# Designing a minibinder for RNA pyrophosphohydrolase

The target is a bacterial RNA pyrophosphohydrolase: MQMVDIIDKNGYRANVGIVLMNQQKELFFAKRRYQSGWQFPQGGIHLGETPENAMYRELLEETGLTENDIELLSESNNWYQYKIPKKHLRKLKKGKPFVIGQKQKWFLLKLTGVDKAISLTSSSKSQEFDSWKWIDPTLPAKQVIRFKQHVYEQVLSEFDTFFNQ

The starting binder is: MKLKVEVEFYYGGKIVTQTYEIDIDELIEIFDEELKRAIKEGDEKAREEIEEEVFSAFDDMGIDSKQIQKIIKILFKVAEEKQ

The predicted pose of the binder on its target:
């Protein structure tokens, strides 16, 4: 089976994102290795995967959690899109950027176990994150890299009722 | 300096190989003022902004994280040599 990302006819790379909530309605937020940026877990959908299958694979790879550690609360109704800043696309391939952005399905999960089930080093793949924290739902959209901000705002708005109950 | 990075995608019903050509001198032009602050003034915030933006954009393009780290190291090395 080939682990190959999917690009749609419009140049968007198919992707999933994970909003992981604890019992206190705080969200898992993690720092990528070797840089200062914080984000939610996300990753490409491979050929032959459903969005949900890709989500569980990314959950395991990035946090060490399995389906038995969480409750799936919601899947976003829409694909949320954003474009990669054009200045980066122009420098990489003149005239015809192949990948212009990402389109993402988002999943809201609730951790049903304890925090110690979370492991950033349990995957056989290269470690993606080197730190994580629980963060208030109002903060991630203000802290993520600017070109992802609109998608974070939309996703957190769609899931808002889960955070305010 | 130009670096070549190959990525495979499923597109149009088949697996295609995309070759990205990353021009370090053009990246230096994009980040000119931020690089000057990071290198000449030791501005840690400016360095972090460059690293985060480059990493996030190239990751979204499907480039492997180890290759992105290598590109970032080369970017700063070349930029420092020009200062």

Every structure and outcome here is a computed prediction, untested by experiment.

## The first strand and second helix

Problem: How do phenylalanine 9 to lysine, serine 56 to aspartate and lysine 66 to glutamate in the binder affect binding?

Solution: Predicted binding suffers badly, and the starting design remains the incumbent. Phe9 lies against the target's Asp5, Ile7 and Val99, Ser56 meets its Phe147, and Lys66 grazes its Ser126. The variant cannot be placed reliably, perhaps because charges now face greasy surfaces.

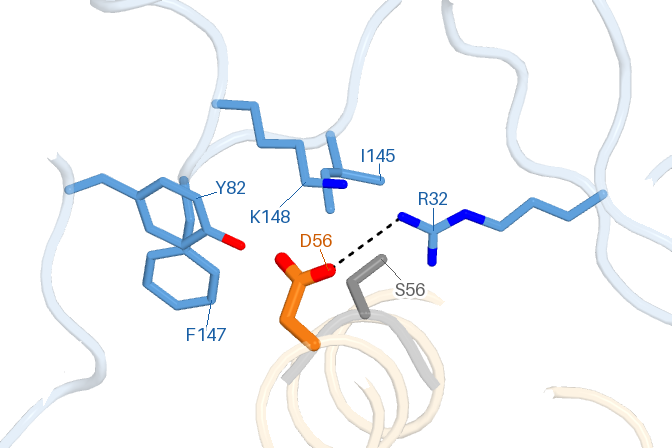
Serine 56 (gray) to aspartate (orange), with the target's Ile145, Phe147 and Lys148 in blue. The close-ups each come from a single predicted structure, whose polar contacts are dashed; the text goes by what most predictions agree on, which may be fewer bonds.

Problem: What is your best estimate for tyrosine 11 to alanine with phenylalanine 55 to leucine?

Solution: Binding weakens greatly, by this estimate. Tyr11 covers the target's Ile7, Asp8 and Lys9, while Phe55 rests on its Arg32 and Gln35. No dependable complex emerges, and losing the broad faces of both rings may be why.

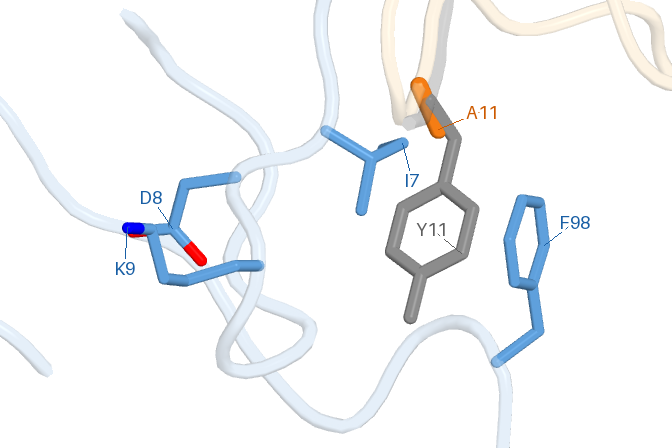
Tyrosine 11 to alanine, near the target's Ile7, Asp8 and Lys9.

Problem: What's the verdict on phenylalanine 9 to valine with methionine 61 to tryptophan?

Solution: Unfavourable, with much weaker predicted binding and no trustworthy placement. Valine may fall short of the target's Ile7 and Val99, while tryptophan may crowd the spot where flexible Met61 meets the target's Ile84 and Leu92.

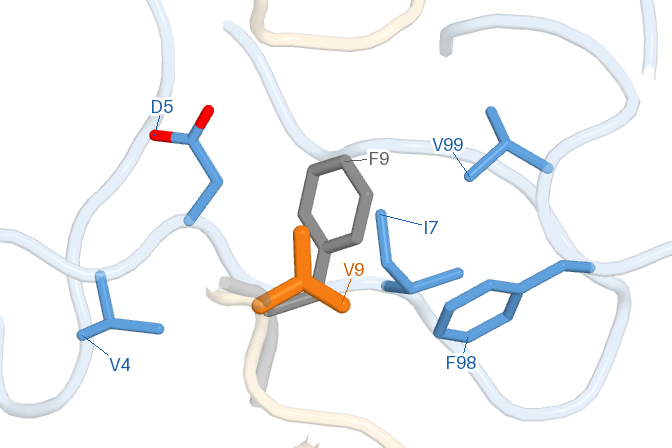
Phenylalanine 9 to valine, near the target's Asp5, Ile7 and Val99.

Problem: Is the design with glutamine 18 to asparagine, tyrosine 20 to arginine and glutamate 53 to glutamine an upgrade or a downgrade?

Solution: A steep predicted downgrade. Gln18 and Tyr20, on the second strand, only skim the target, but Glu53 forms a salt bridge with its Lys87 and a hydrogen bond with its His88. Neutral glutamine cannot keep that bridge, one possible reason the binder's position becomes uncertain.

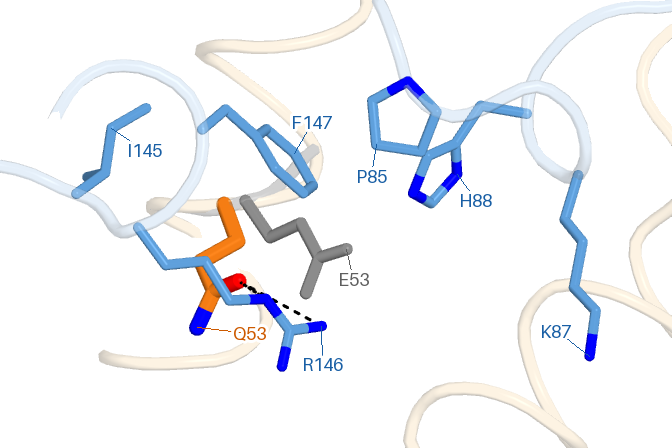
Glutamate 53 to glutamine, near the target's Lys87 and His88.

Problem: With tyrosine 10 to arginine, glutamate 52 to glutamine and phenylalanine 55 to methionine, is binding stronger or weaker?

Solution: Far weaker, as modelled, and the binder shifts. Tyr10 pairs its backbone with the target's Asp5 and Ile7 and touches Ile6 and Leu47 there, whereas Arg10 only brushes that stretch. Gln52 trades the target's Ile145 for a hydrogen bond to its Ser36 backbone, and Met55 keeps Gln35 but loses Arg32. The lost backbone pairing seems especially costly.

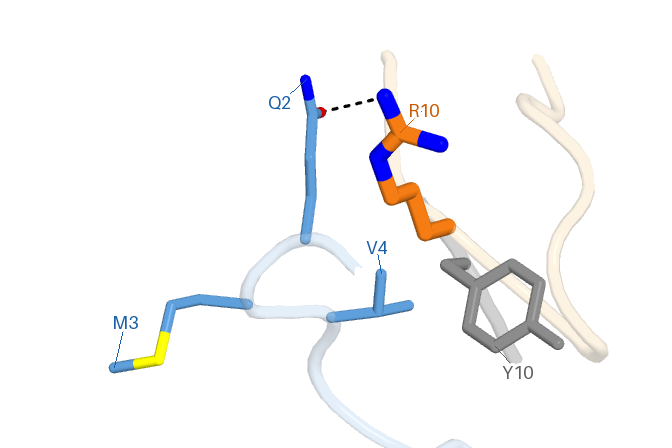
Tyrosine 10 to arginine beside the target's Gln2, Met3 and Val4, with the old binder laid onto the new pose.

Problem: Could tyrosine 10 to aspartate, isoleucine 15 to valine and glutamate 26 to aspartate weaken the interaction?

Solution: Yes, the prediction is far weaker, with no reliable complex. Ile15 has only glancing contact, and aspartate keeps the charge that Glu26 offers the target's Lys91. Position 10 is the likelier culprit, since aspartate favours strands poorly and replaces a ring beside the target's Ile6 and Leu47.

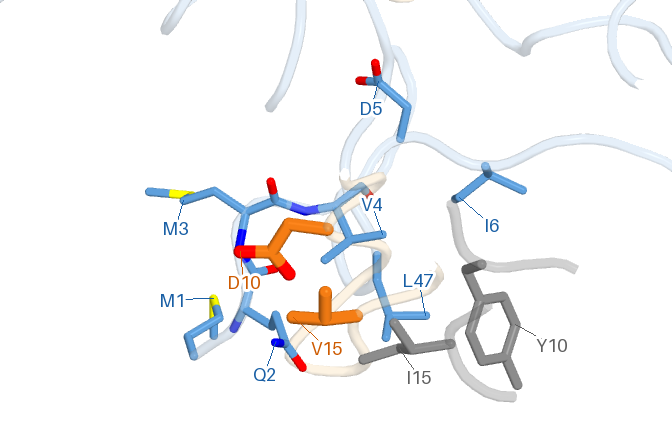
Tyrosine 10 to aspartate and isoleucine 15 to valine, laid onto the earlier pose near the target's Val4, Ile6 and Leu47.

Problem: Characterise the effect of phenylalanine 55 to glutamine with methionine 61 to glutamine.

Solution: Computed binding suffers severely, and the docking is unresolved. Both mutations put polar amides in place of hydrophobic side chains on the second helix. Burying an amide against the target's Ile84 and Leu92, where Met61 sits, is plausibly expensive.

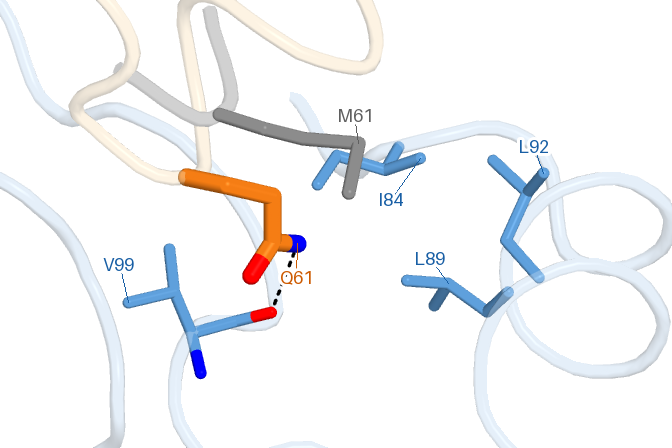
Methionine 61 to glutamine, near the target's Ile84 and Leu92.

Problem: Do tyrosine 10 to leucine, aspartate 23 to serine and alanine 57 to lysine strengthen, weaken or preserve binding?

Solution: They weaken it sharply, by this estimate, leaving no credible arrangement. Asp23 has no regular partner on the target. Leucine keeps position 10 greasy but lacks the ring, and lysine puts a long, charged chain where little Ala57 meets the target's His88. Either could be responsible.

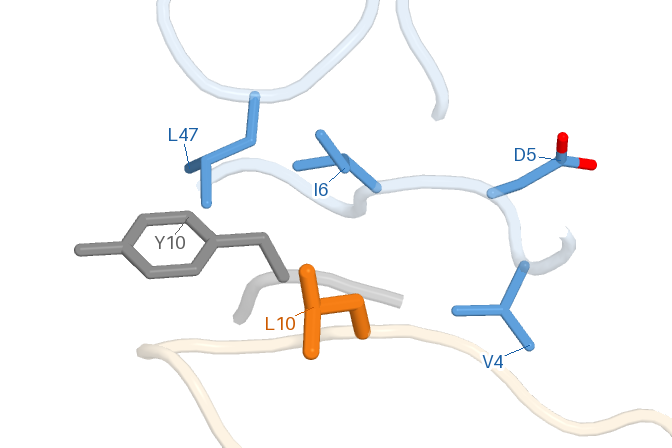
Tyrosine 10 to leucine, near the target's Ile6 and Leu47.

Problem: What's the verdict on tyrosine 10 to asparagine, lysine 14 to valine and aspartate 59 to phenylalanine?

Solution: Strongly unfavourable in the prediction, which settles on no clear complex. Lys14 makes no lasting target contact. Asp59 has a backbone hydrogen bond to the target's Arg13 and a salt bridge to its Arg32. Phenylalanine cannot form that bridge, but Tyr10 is also gone, so the cause is ambiguous.

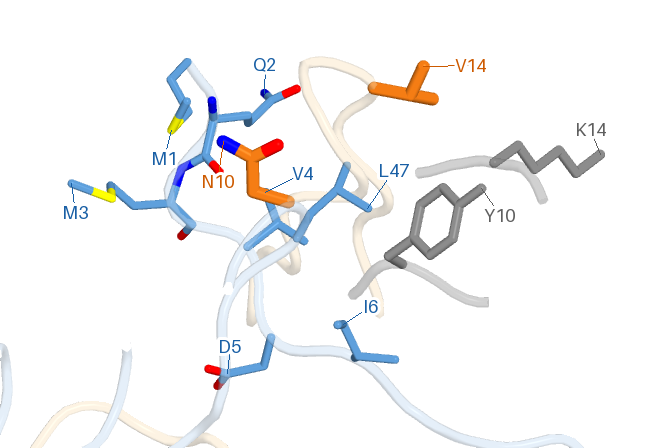
Tyrosine 10 to asparagine and lysine 14 to valine, laid onto the earlier pose near the target's Val4, Asp5 and Ile6.

## Around the target's Lys87 to Leu92 helix

Problem: Is isoleucine 30 to aspartate with alanine 57 to methionine an upgrade or a downgrade?

Solution: A large predicted downgrade, without a convincing placement. Ile30, on the first helix, leans on the target's Lys87. Aspartate might seem a natural partner, but it removes hydrophobic surface and favours helices less. Methionine may also be too long for the space beside the target's His88.

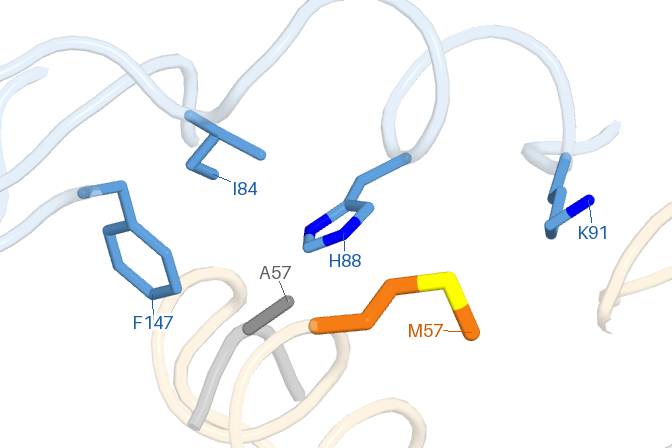
Alanine 57 to methionine, near the target's Ile84, His88 and Phe147.

Problem: Pick the word for binding after glutamate 8 to lysine and isoleucine 22 to arginine: stronger or weaker?

Solution: Much weaker, as computed, with the binder's position in doubt. Glu8 just reaches the target's Val4 and Asp5, and Ile22 its Leu92, so the contacts explain little. Added positive charge near a lysine-rich stretch of the target may contribute.

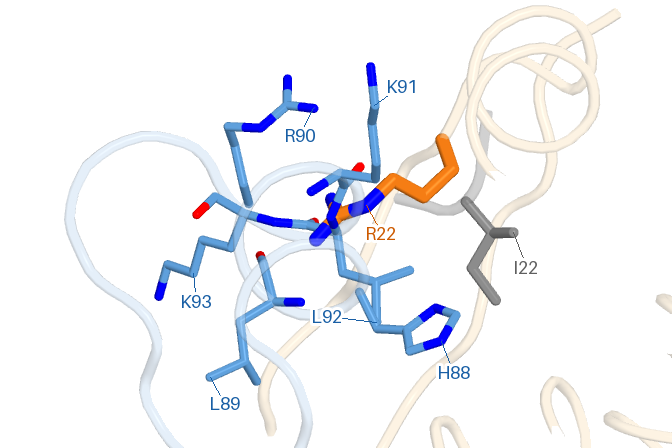
Isoleucine 22 to arginine, laid onto the earlier pose near the target's Lys91, Leu92 and Lys93.

Problem: Could glutamate 26 to aspartate with serine 56 to glutamine weaken the interaction?

Solution: Unlikely; predicted binding strengthens, and this design becomes the incumbent. Asp26 keeps the salt bridge to the target's Lys91. Where Ser56 meets only the target's Phe147, the longer Gln56 also touches Ile145 and hydrogen bonds to Gln35 and Lys148. That reach probably helps, though neither mutation is tested alone. Elsewhere, the binder's Gln18 gains a hydrogen bond to the target's Phe98 backbone.

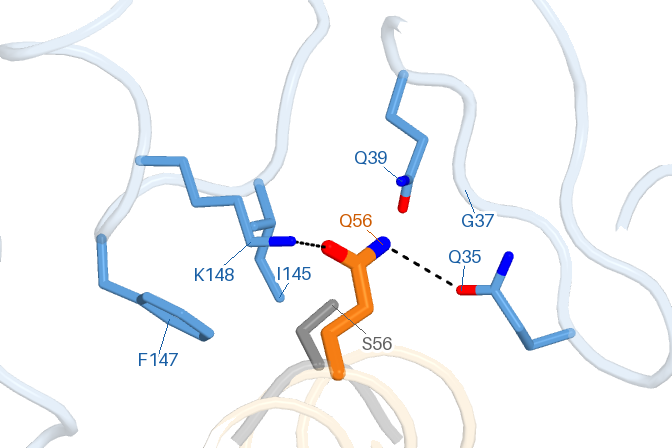
Serine 56 to glutamine, near the target's Gln35, Ile145, Phe147 and Lys148.

## The strands and the helical face

Problem: How do phenylalanine 9 to methionine, alanine 57 to valine and phenylalanine 58 to tyrosine affect the incumbent's binding?

Solution: Predicted binding improves, and all three mutations carry forward. Met9 keeps the target's Ile7 and Val99, exchanging Asp5 for Pro97. Val57 adds the target's Ile84, Pro85 and Phe147 to His88, suggesting that a compact branched side chain fills a hollow that lysine and methionine may overfill. Tyr58 loses Phe58's contact with that histidine, while the binder's Glu29 gains a salt bridge to the target's Lys91. Credit cannot be divided among the mutations.

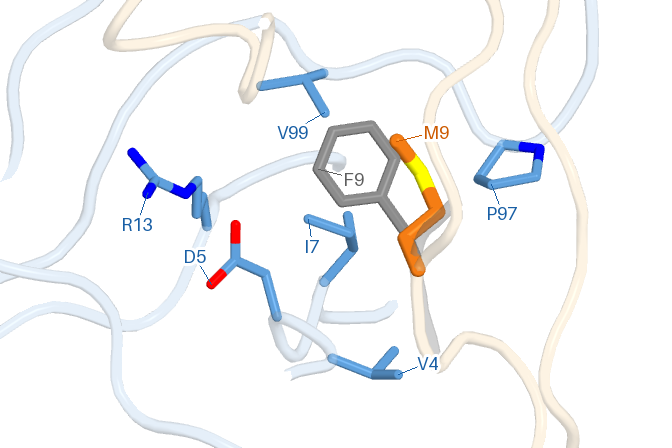
Phenylalanine 9 to methionine, near the target's Ile7, Pro97 and Val99.

Problem: What is your best estimate for glutamine 18 to isoleucine with aspartate 59 to histidine?

Solution: Binding strengthens, by this estimate, giving a new incumbent. Gln18 by now only skirts the target's loop around Pro97, whereas Ile18 settles against its Ile7 and Pro97, plausibly extending the hydrophobic patch beside the binder's Met9. His59 keeps the backbone hydrogen bond to the target's Arg13 and touches Arg32 without a salt bridge, so that bridge appears dispensable here.

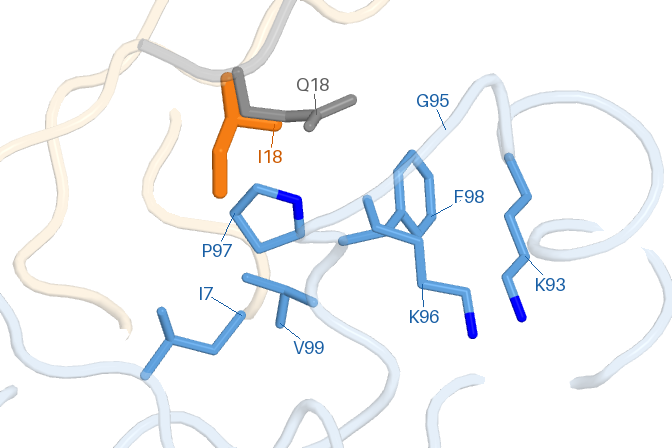
Glutamine 18 to isoleucine, near the target's Ile7, Pro97 and Phe98.

Problem: What's the verdict on isoleucine 15 to tyrosine, aspartate 26 to tryptophan and aspartate 60 to serine?

Solution: Unfavourable, with weaker predicted binding, so the incumbent stands. Tyr15 moves from the target's Gln2 to its Val4 and Leu47. Trp26 hydrogen bonds to the target's Lys87 backbone, but the salt bridges from binder positions 26 and 29 to Lys91 vanish. Ser60 keeps hydrogen bonds to the target's Arg13 and Tyr82, yet loses those to Gln42 and Gln102 and the salt bridge to Lys148. The lost polar links may outweigh the new contacts.

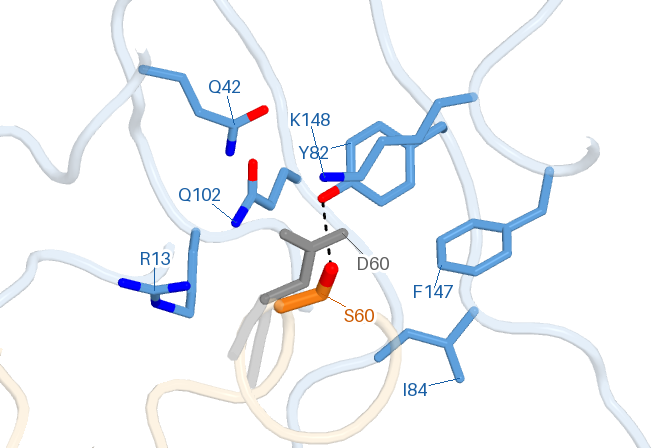
Aspartate 60 to serine, near the target's Gln42, Tyr82, Gln102 and Lys148.

Problem: Is methionine 9 to asparagine with glutamine 56 to tyrosine an upgrade or a downgrade?

Solution: A major predicted downgrade, and neither mutation is kept. Asn9 touches the target's Ile6 and Ile7 but loses Asp5 and Val99. Tyr56 stays against the target's Ile145 and Phe147 and reaches Arg32, but swaps hydrogen bonds with Gln35 and Lys148 for one with Gln39. The binder's His59 also loses its backbone bond to the target's Arg13, hinting that the ring disturbs the helix's seating.

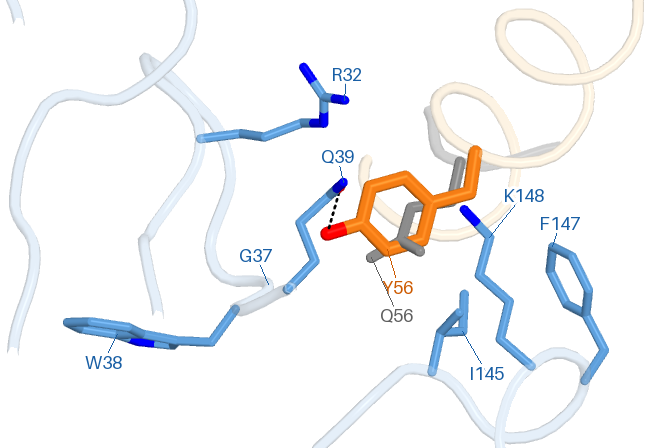
Glutamine 56 to tyrosine, near the target's Arg32, Gln39, Ile145 and Phe147.

## The whole interface

The best design carries Met9, Ile18, Asp26, Gln56, Val57, Tyr58 and His59, and is predicted to bind far better than the start, with a confidently modelled interface: MKLKVEVEMYYGGKIVTITYEIDIDDLIEIFDEELKRAIKEGDEKAREEIEEEVFQVYHDMGIDSKQIQKIIKILFKVAEEKQ

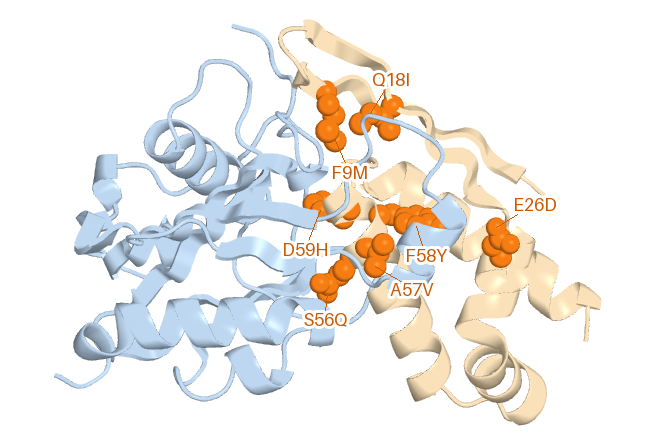
The final complex, target pale blue and binder pale orange, with side chains that differ from the start as orange spheres.

Because mutations always come in groups, each positional preference is an inference. On the strands, the predictions favour keeping Tyr10, whose backbone pairs with the target's Asp5 and Ile7, and Tyr11 beside it. Hydrophobic Met9 and Ile18 suit the target's patch of Ile7, Pro97 and Val99.

On the second helix, they favour a ring at 55, glutamine at 56 reaching the target's Gln35 and Lys148, compact valine at 57, and methionine at 61 against the target's Ile84 and Leu92. Asp60 belongs in the polar site formed by the target's Gln42, Tyr82, Gln102 and Lys148. Acidic side chains at binder positions 26, 29 and 53 complement the target's Lys91 and Lys87, with hydrophobic Ile30 alongside.

The predictions argue against replacing Tyr10, putting short or polar side chains at 9, lengthening 57 to lysine or methionine, and giving up the acids that face the target's lysines.